The target was a bacterial four-helix bundle protein, and the sequence used may be a single domain of it.

Target sequence: MAGLSELEIYKIAVDLSENGWIIYEGLPKTHKYHIGDQVLRSLDSIAANIAEGYGRYHYKDSLRFYYNARGSLWEAKFWIETLNKRNLIIKDFYNPTLQMIEKEGVKLNNFINSIKRIL

The binder was a helical minibinder of 77 residues, with this starting sequence: DWRELVRAAYRALQSPDPSEETLEALASAAKQSLEEVDAAAASGSSSDSESTRKRKRRLLKIAHKRLTKLLRRVRRQ

Modelled complex:
Amino acid sequence: MAGLSELEIYKIAVDLSENGWIIYEGLPKTHKYHIGDQVLRSLDSIAANIAEGYGRYHYKDSLRFYYNARGSLWEAKFWIETLNKRNLIIKDFYNPTLQMIEKEGVKLNNFINSIKRIL
Amino acid sequence: DWRELVRAAYRALQSPDPSEETLEALASAAKQSLEEVDAAAASGSSSDSESTRKRKRRLLKIAHKRLTKLLRRVRRQ
Repeated sequence: MAGLSELEIYKIAVDLSENGWIIYEGLPKTHKYHIGDQVLRSLDSIAANIAEGYGRYHYKDSLRFYYNARGSLWEAKFWIETLNKRNLIIKDFYNPTLQMIEKEGVKLNNFINSIKRIL
Repeated sequence: DWRELVRAAYRALQSPDPSEETLEALASAAKQSLEEVDAAAASGSSSDSESTRKRKRRLLKIAHKRLTKLLRRVRRQ
């Protein structure tokens, strides 16, 4: 049971999910049901897809979920940048969240490529 | 729990009418938590990974700085 929790892309994704929850709780109620839901869903989906890919027996099945995690990461980037544009996120929390998204992107791409090489 | 502290700080920073008492308590807790993180790192007694410790420290530092700033503004009113 220790394998998934040791995976670096999963650790970063869990931290992104936590940042999403912090941001969501700070949003005014009028924004939670619109942009807030989208931000939280996209950030949570990164970790969820990595976990599901990790649980698959076949590498081909795993890749589908890792591709979905990458898609969710880019969607989350869009929503985080949109929050900043609309002045709905504290800048000091925006910057580290964006940095984590960029780091995850590089690591997730490298991880996907390593799986493809095995196939 | 430091995660709950950071969440509470963020909510207070976004609040339109934060109480001075809440800001004082949260700023003090953030400062204390930051000092504990630094003390644990120096003594080598922390069980946190390096990445977790760095994230924790960064978020607590931001929370403390922003809460202190807001507290000063509230006190001037």

The site lay mostly on the target's helices and an adjoining loop. It combined a nonpolar patch, including Ile22, Ile23, Ile90, Phe93 and Pro96, with the acidic residues Asp15, Glu18, Glu25 and Asp92. The binder met this surface with its first and third helices. Nothing was measured in a laboratory: all structures and outcomes here were computed predictions.

The first mutant carried Q14M in the binder's first helix, where the glutamine had rested against target Gly26 and Ile90. The modelled interface improved greatly. Methionine kept the same partners, and binder Arg7 gained contact with target Glu25. A flexible nonpolar side chain probably suited this spot better than an amide, which is costly to take out of water without a hydrogen-bonding partner. Q14M was carried forward.

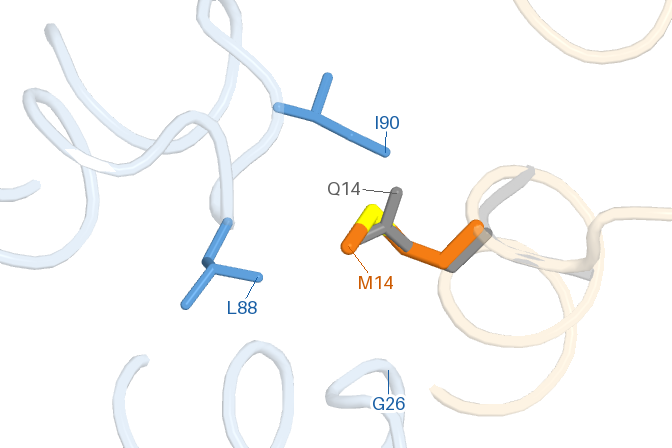
Q14M beside target Gly26, Leu88 and Ile90, with the old side chain in gray, the new one in orange and target residues in blue. Dashes in these pictures mark polar contacts in a single prediction; a bond that most other predictions lack is treated as absent in the text.

Next, R7W replaced a first-helix arginine that lay across target Trp21, Ile22 and Glu25. The change was predicted to be strongly deleterious and was discarded. The binder could no longer be placed reliably, so there were no new contacts to interpret. The broad, rigid indole may have been unable to fit where a flexible chain had lain.

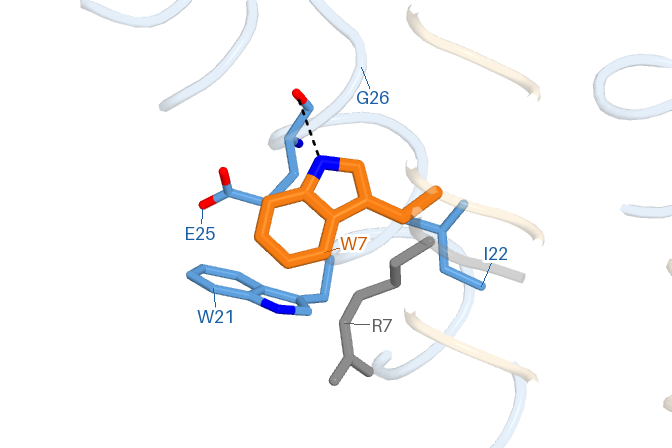
R7W with target Trp21, Ile22, Glu25 and Gly26.

In the third helix, R58M changed an arginine that touched target Pro96 and, in the starting design, had also hydrogen-bonded to target Gln99. This was predicted to be beneficial, and the mutant became the best design so far. Methionine stayed against Pro96. A proline ring offers a nonpolar surface, so the gain plausibly came from covering it without bringing along an unpaired charge.

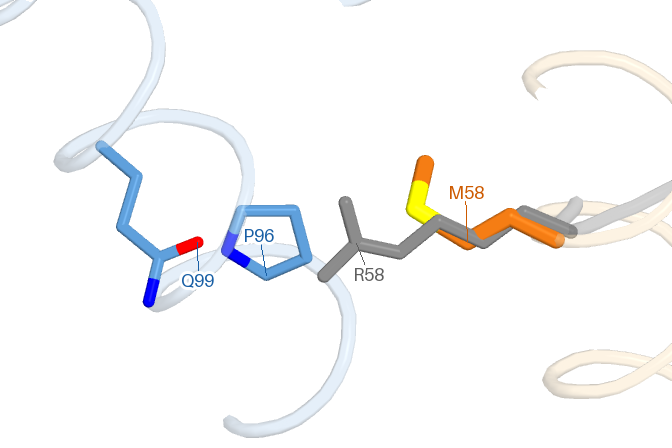
R58M near target Pro96 and Gln99.

R7V shortened binder Arg7, which by then formed a salt bridge with target Glu25 as well as lying on Trp21 and Ile22. The modelled interface deteriorated, so arginine stayed. Valine reached Ile22 and Glu25 but not Trp21, and the salt bridge was gone. Binder Arg11 traded its packing against Glu25 for a hydrogen bond to that residue's backbone, and binder Ile62 lost contact with target Phe93. Valine probably lacked both the reach and the charge for this position.

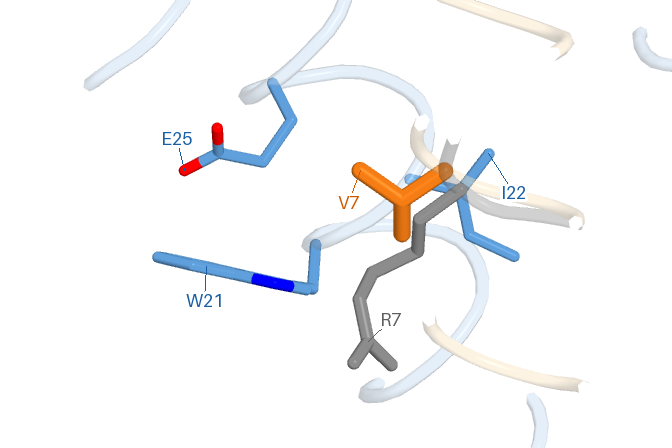
R7V alongside target Trp21, Ile22 and Glu25.

R55N altered a third-helix arginine that formed salt bridges with target Asp15 and Glu18, leaned on Asp15, and hydrogen-bonded to its backbone and to Asn19. The prediction was strongly deleterious, and the change was not kept. Asparagine touched Asp15 and Met100 and still bonded to Asn19, but made no salt bridges. Elsewhere, binder Ser51 gained a hydrogen bond to Asp15, while binder Met14 lost a contact it had acquired with target Leu88. Neutral hydrogen bonds were apparently a poor substitute for a positive charge beside these carboxylates.

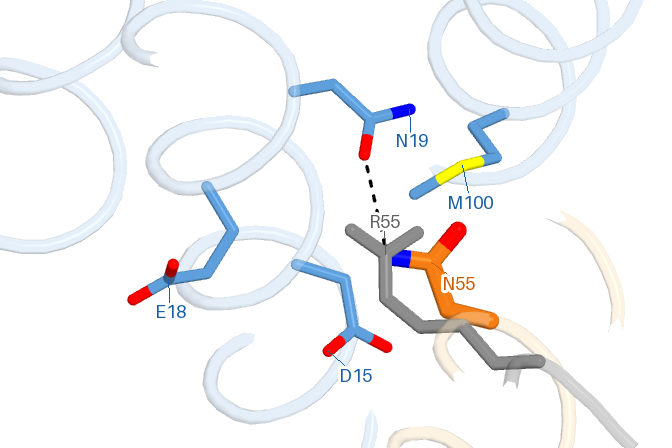
R55N among target Asp15, Glu18, Asn19 and Met100.

With V6M, methionine replaced a first-helix valine seated on target Ile22 and Phe93. The modelled interface was poorer than that of the best design so far, and valine was retained. Methionine touched the same residues, so the contacts did not explain the result. One possibility was that valine already filled the space, and a longer chain only added flexibility.

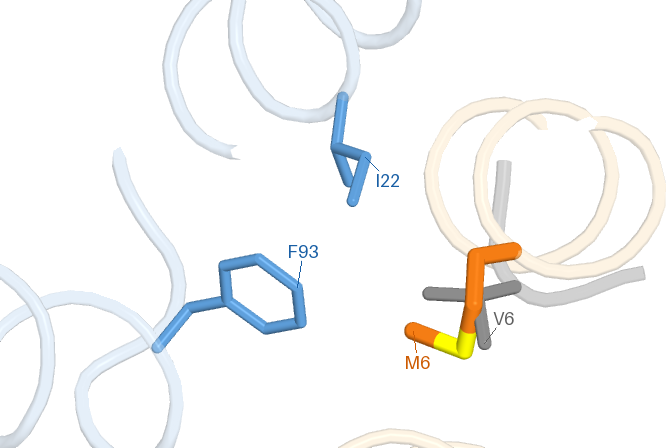
V6M against target Ile22 and Phe93.

R7Y put a phenol ring in place of the arginine that spanned target Trp21 and Ile22 and paired with Glu25. It was predicted to be deleterious and was dropped. Tyrosine preserved the packing but not the salt bridge. In the binder's third helix, Ile62 came away from target Phe93, and Arg66 exchanged its salt bridge with target Asp92 for contact with Ile90. Together, the tryptophan, valine and tyrosine results suggested that position 7 benefited from arginine's combination of length, flexibility and charge.

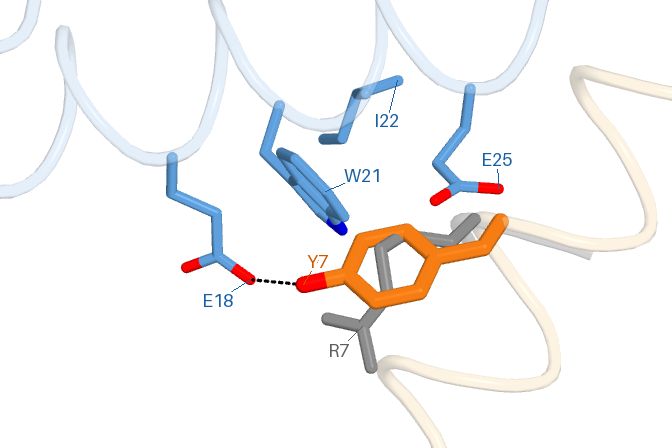
R7Y with target Glu18, Trp21, Ile22 and Glu25.

One helical turn along, R11N changed an arginine that lay against target Glu25 and formed a salt bridge with it. Here the modelled interface deteriorated, leaving the best design so far unchanged. Asparagine still touched Glu25 and added a hydrogen bond to the backbone of target Gly26, while binder Val6 lost contact with target Ile22. The new bond probably did not repay the loss of the charge pair.

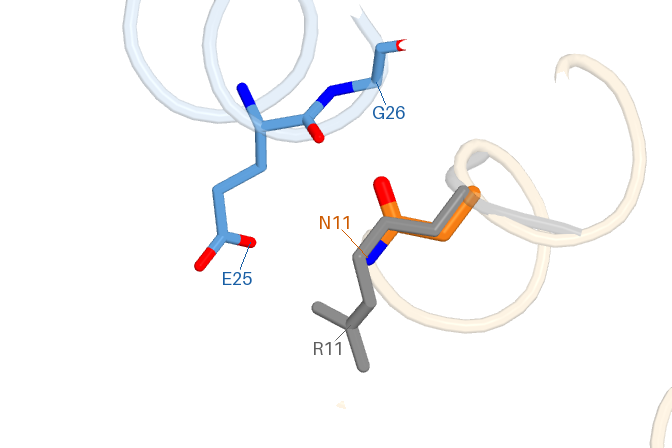
R11N next to target Glu25 and Gly26.

R66L substituted leucine for the third-helix arginine that formed a salt bridge with target Asp92. The modelled interface improved, and R66L joined Q14M and R58M in the best design so far. Leucine simply rested against Asp92, so the contacts offered no clear explanation. An exposed salt bridge can be worth little because water competes for both charges, and leucine may have supplied packing with less side-chain motion to restrain.

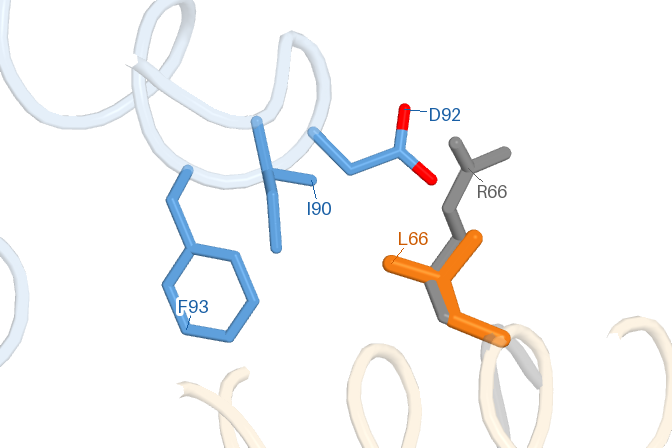
R66L beside target Ile90, Asp92 and Phe93.

The I62E mutant placed glutamate where a third-helix isoleucine had contacted target Asp92 and Phe93. A large deterioration was predicted, and isoleucine was kept. No dependable arrangement of the complex emerged. The likely difficulty was that a carboxylate would be repelled by Asp92 and would make a poor cover for the phenylalanine ring.

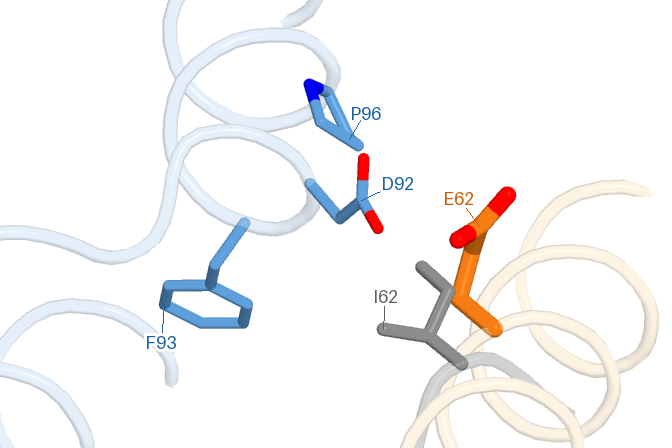
I62E with target Asp92, Phe93 and Pro96.

Y10N changed a first-helix tyrosine that lay against target Ile22, Ile23, Gly26, Ile90 and Phe93 and hydrogen-bonded to the Ile90 backbone. This mutant was predicted to be strongly deleterious and was set aside. Its position on the target was too uncertain for contacts to be assigned. Tyrosine had linked the two stretches of target sequence that formed the site, and asparagine was probably too short and polar to do so.

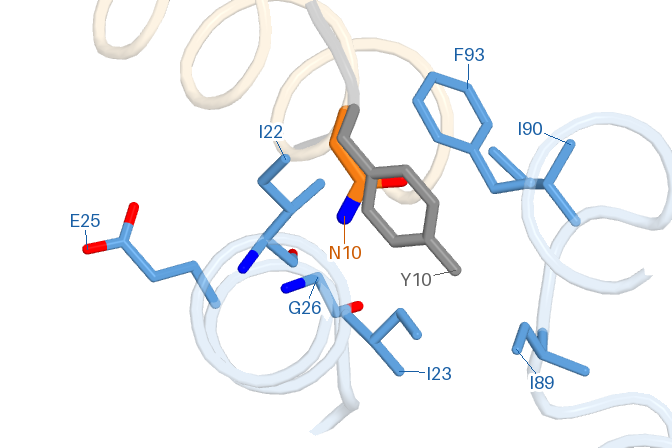
Y10N, overlaid on the earlier design's pose, with target Ile22, Ile23, Gly26, Ile90 and Phe93 among the residues drawn.

R55N was then made in the design that included R66L, where the arginine still engaged target Asp15, Glu18 and Asn19. The modelled interface again deteriorated sharply, and Arg55 remained. As before, asparagine touched Asp15 and Met100 and bonded to Asn19, binder Ser51 bonded to Asp15, and binder Met14 left target Leu88. This time binder Arg7 also gained a salt bridge with Glu18, and binder Val6 lost target Phe93. The agreement between the two backgrounds supported the inference that the charge was needed at position 55 itself.

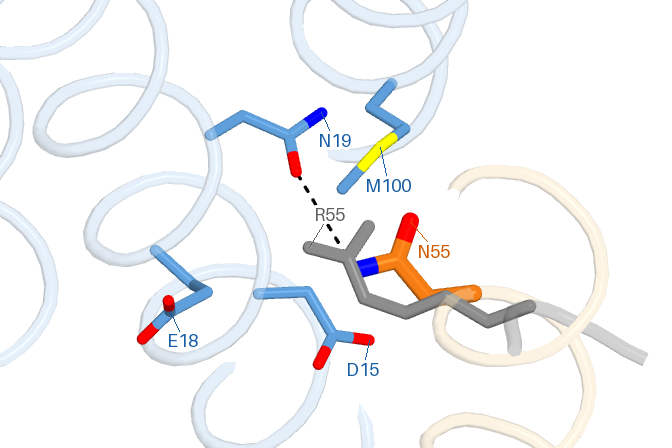
R55N in the design carrying R66L, with target Asp15, Glu18, Asn19 and Met100.

L59Y enlarged a third-helix leucine that sat on target Phe93. The change was predicted to be deleterious and was not adopted. Tyrosine maintained that contact and added a hydrogen bond to target Asn19, so the contacts alone did not account for the outcome. The ring may have been too bulky for the space.

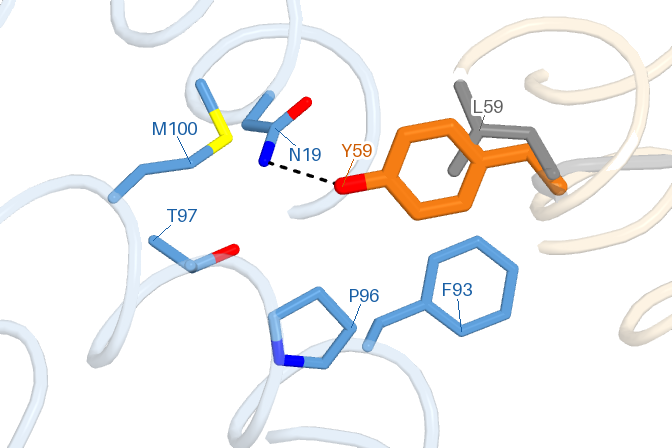
L59Y near target Asn19, Phe93, Pro96, Thr97 and Met100.

L59F gave the same leucine's place against target Phe93 to a ring without a hydroxyl. The modelled interface deteriorated with this mutant too, so leucine stayed. Phenylalanine touched both Asn19 and Phe93 of the target. Since both aromatic residues fared worse, the size or flat shape of the ring was a likelier cause than tyrosine's hydroxyl.

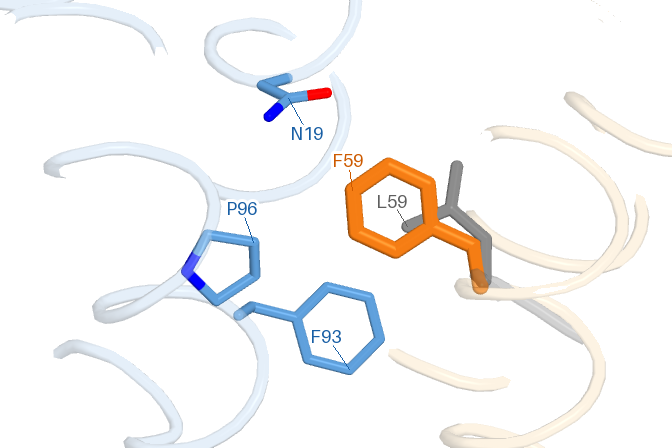
L59F near target Asn19, Phe93 and Pro96.

L66Y replaced the leucine introduced earlier, which lay against target Asp92. It was predicted to be deleterious, and Leu66 was retained. Tyrosine touched target Ile90 and Asp92 and hydrogen-bonded to both the side chain and backbone of Asp92. However, binder Val6 and Ile62 each lost contact with target Phe93. Accommodating the ring may have shifted the binder, buying local bonds at the expense of nonpolar packing.

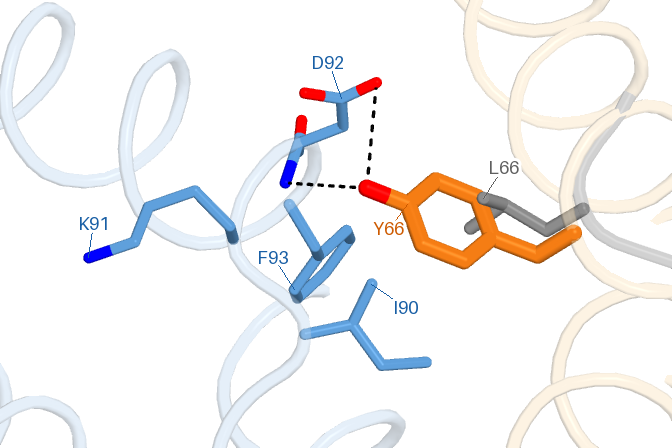
L66Y with target Ile90, Lys91, Asp92 and Phe93.

Near the start of the first helix, W2N changed a tryptophan that only grazed target Glu18. The modelled interface became much worse, and the change was rejected. Asparagine made no consistent contact with the target, and binder Met14 lost target Leu88. These small differences did not explain so large an effect. Tryptophan may have supported the binder's own fold or the placement of its helix.

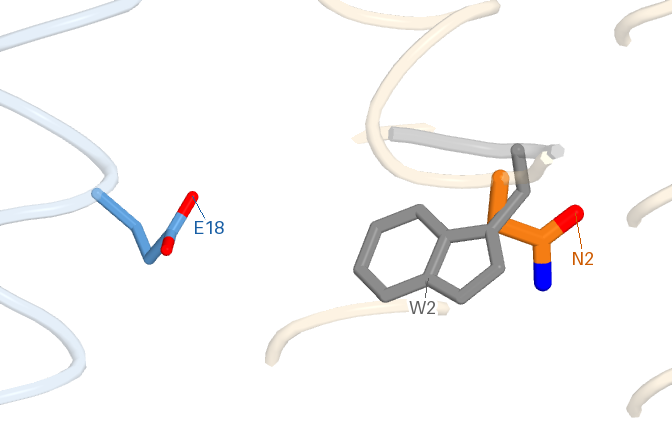
W2N beside target Glu18.

The best design overall combined Q14M, R58M and R66L. Its interface was modelled with confidence and was predicted to be far better than that of the starting design. In it, binder Met14 touched target Gly26, Leu88 and Ile90, and binder Lys65 formed a salt bridge with target Asp92, which may have made Arg66 easier to spare.

Final sequence: DWRELVRAAYRALMSPDPSEETLEALASAAKQSLEEVDAAAASGSSSDSESTRKRKRMLLKIAHKLLTKLLRRVRRQ

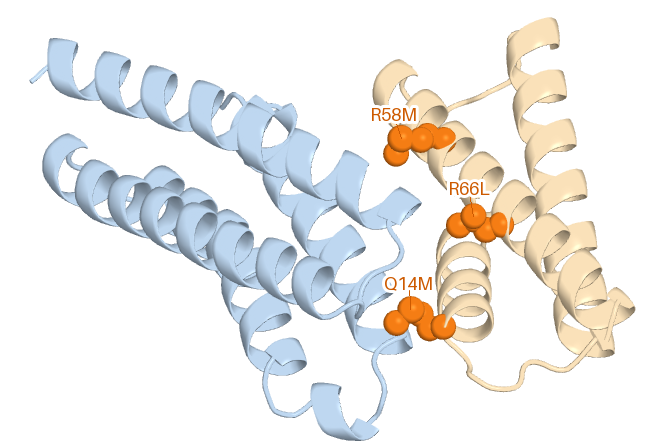
The whole final complex, with the target in pale blue, the binder in pale orange and the side chains from Q14M, R58M and R66L as orange spheres.

For this target, the predictions favored a closely fitted nonpolar center. Binder Tyr10 spanned the patch around target Ile22, Ile90 and Phe93, supported by aliphatic side chains at binder Val6, Leu59 and Ile62. They also favored long, positive side chains facing the acidic helix: binder Arg55 at target Asp15 and Glu18, and binder Arg7 and Arg11 at target Glu25. Around the center, they preferred methionine at binder positions 14 and 58 and leucine at 66, with tryptophan retained at 2.

The predictions argued against exchanging the arginines at binder positions 7, 11 and 55 for the neutral residues tried, shrinking Tyr10 to a small polar residue, or placing an acid at 62. They also disfavored a longer chain at 6 and aromatic rings at 7, 59 or 66, even where a ring added hydrogen bonds.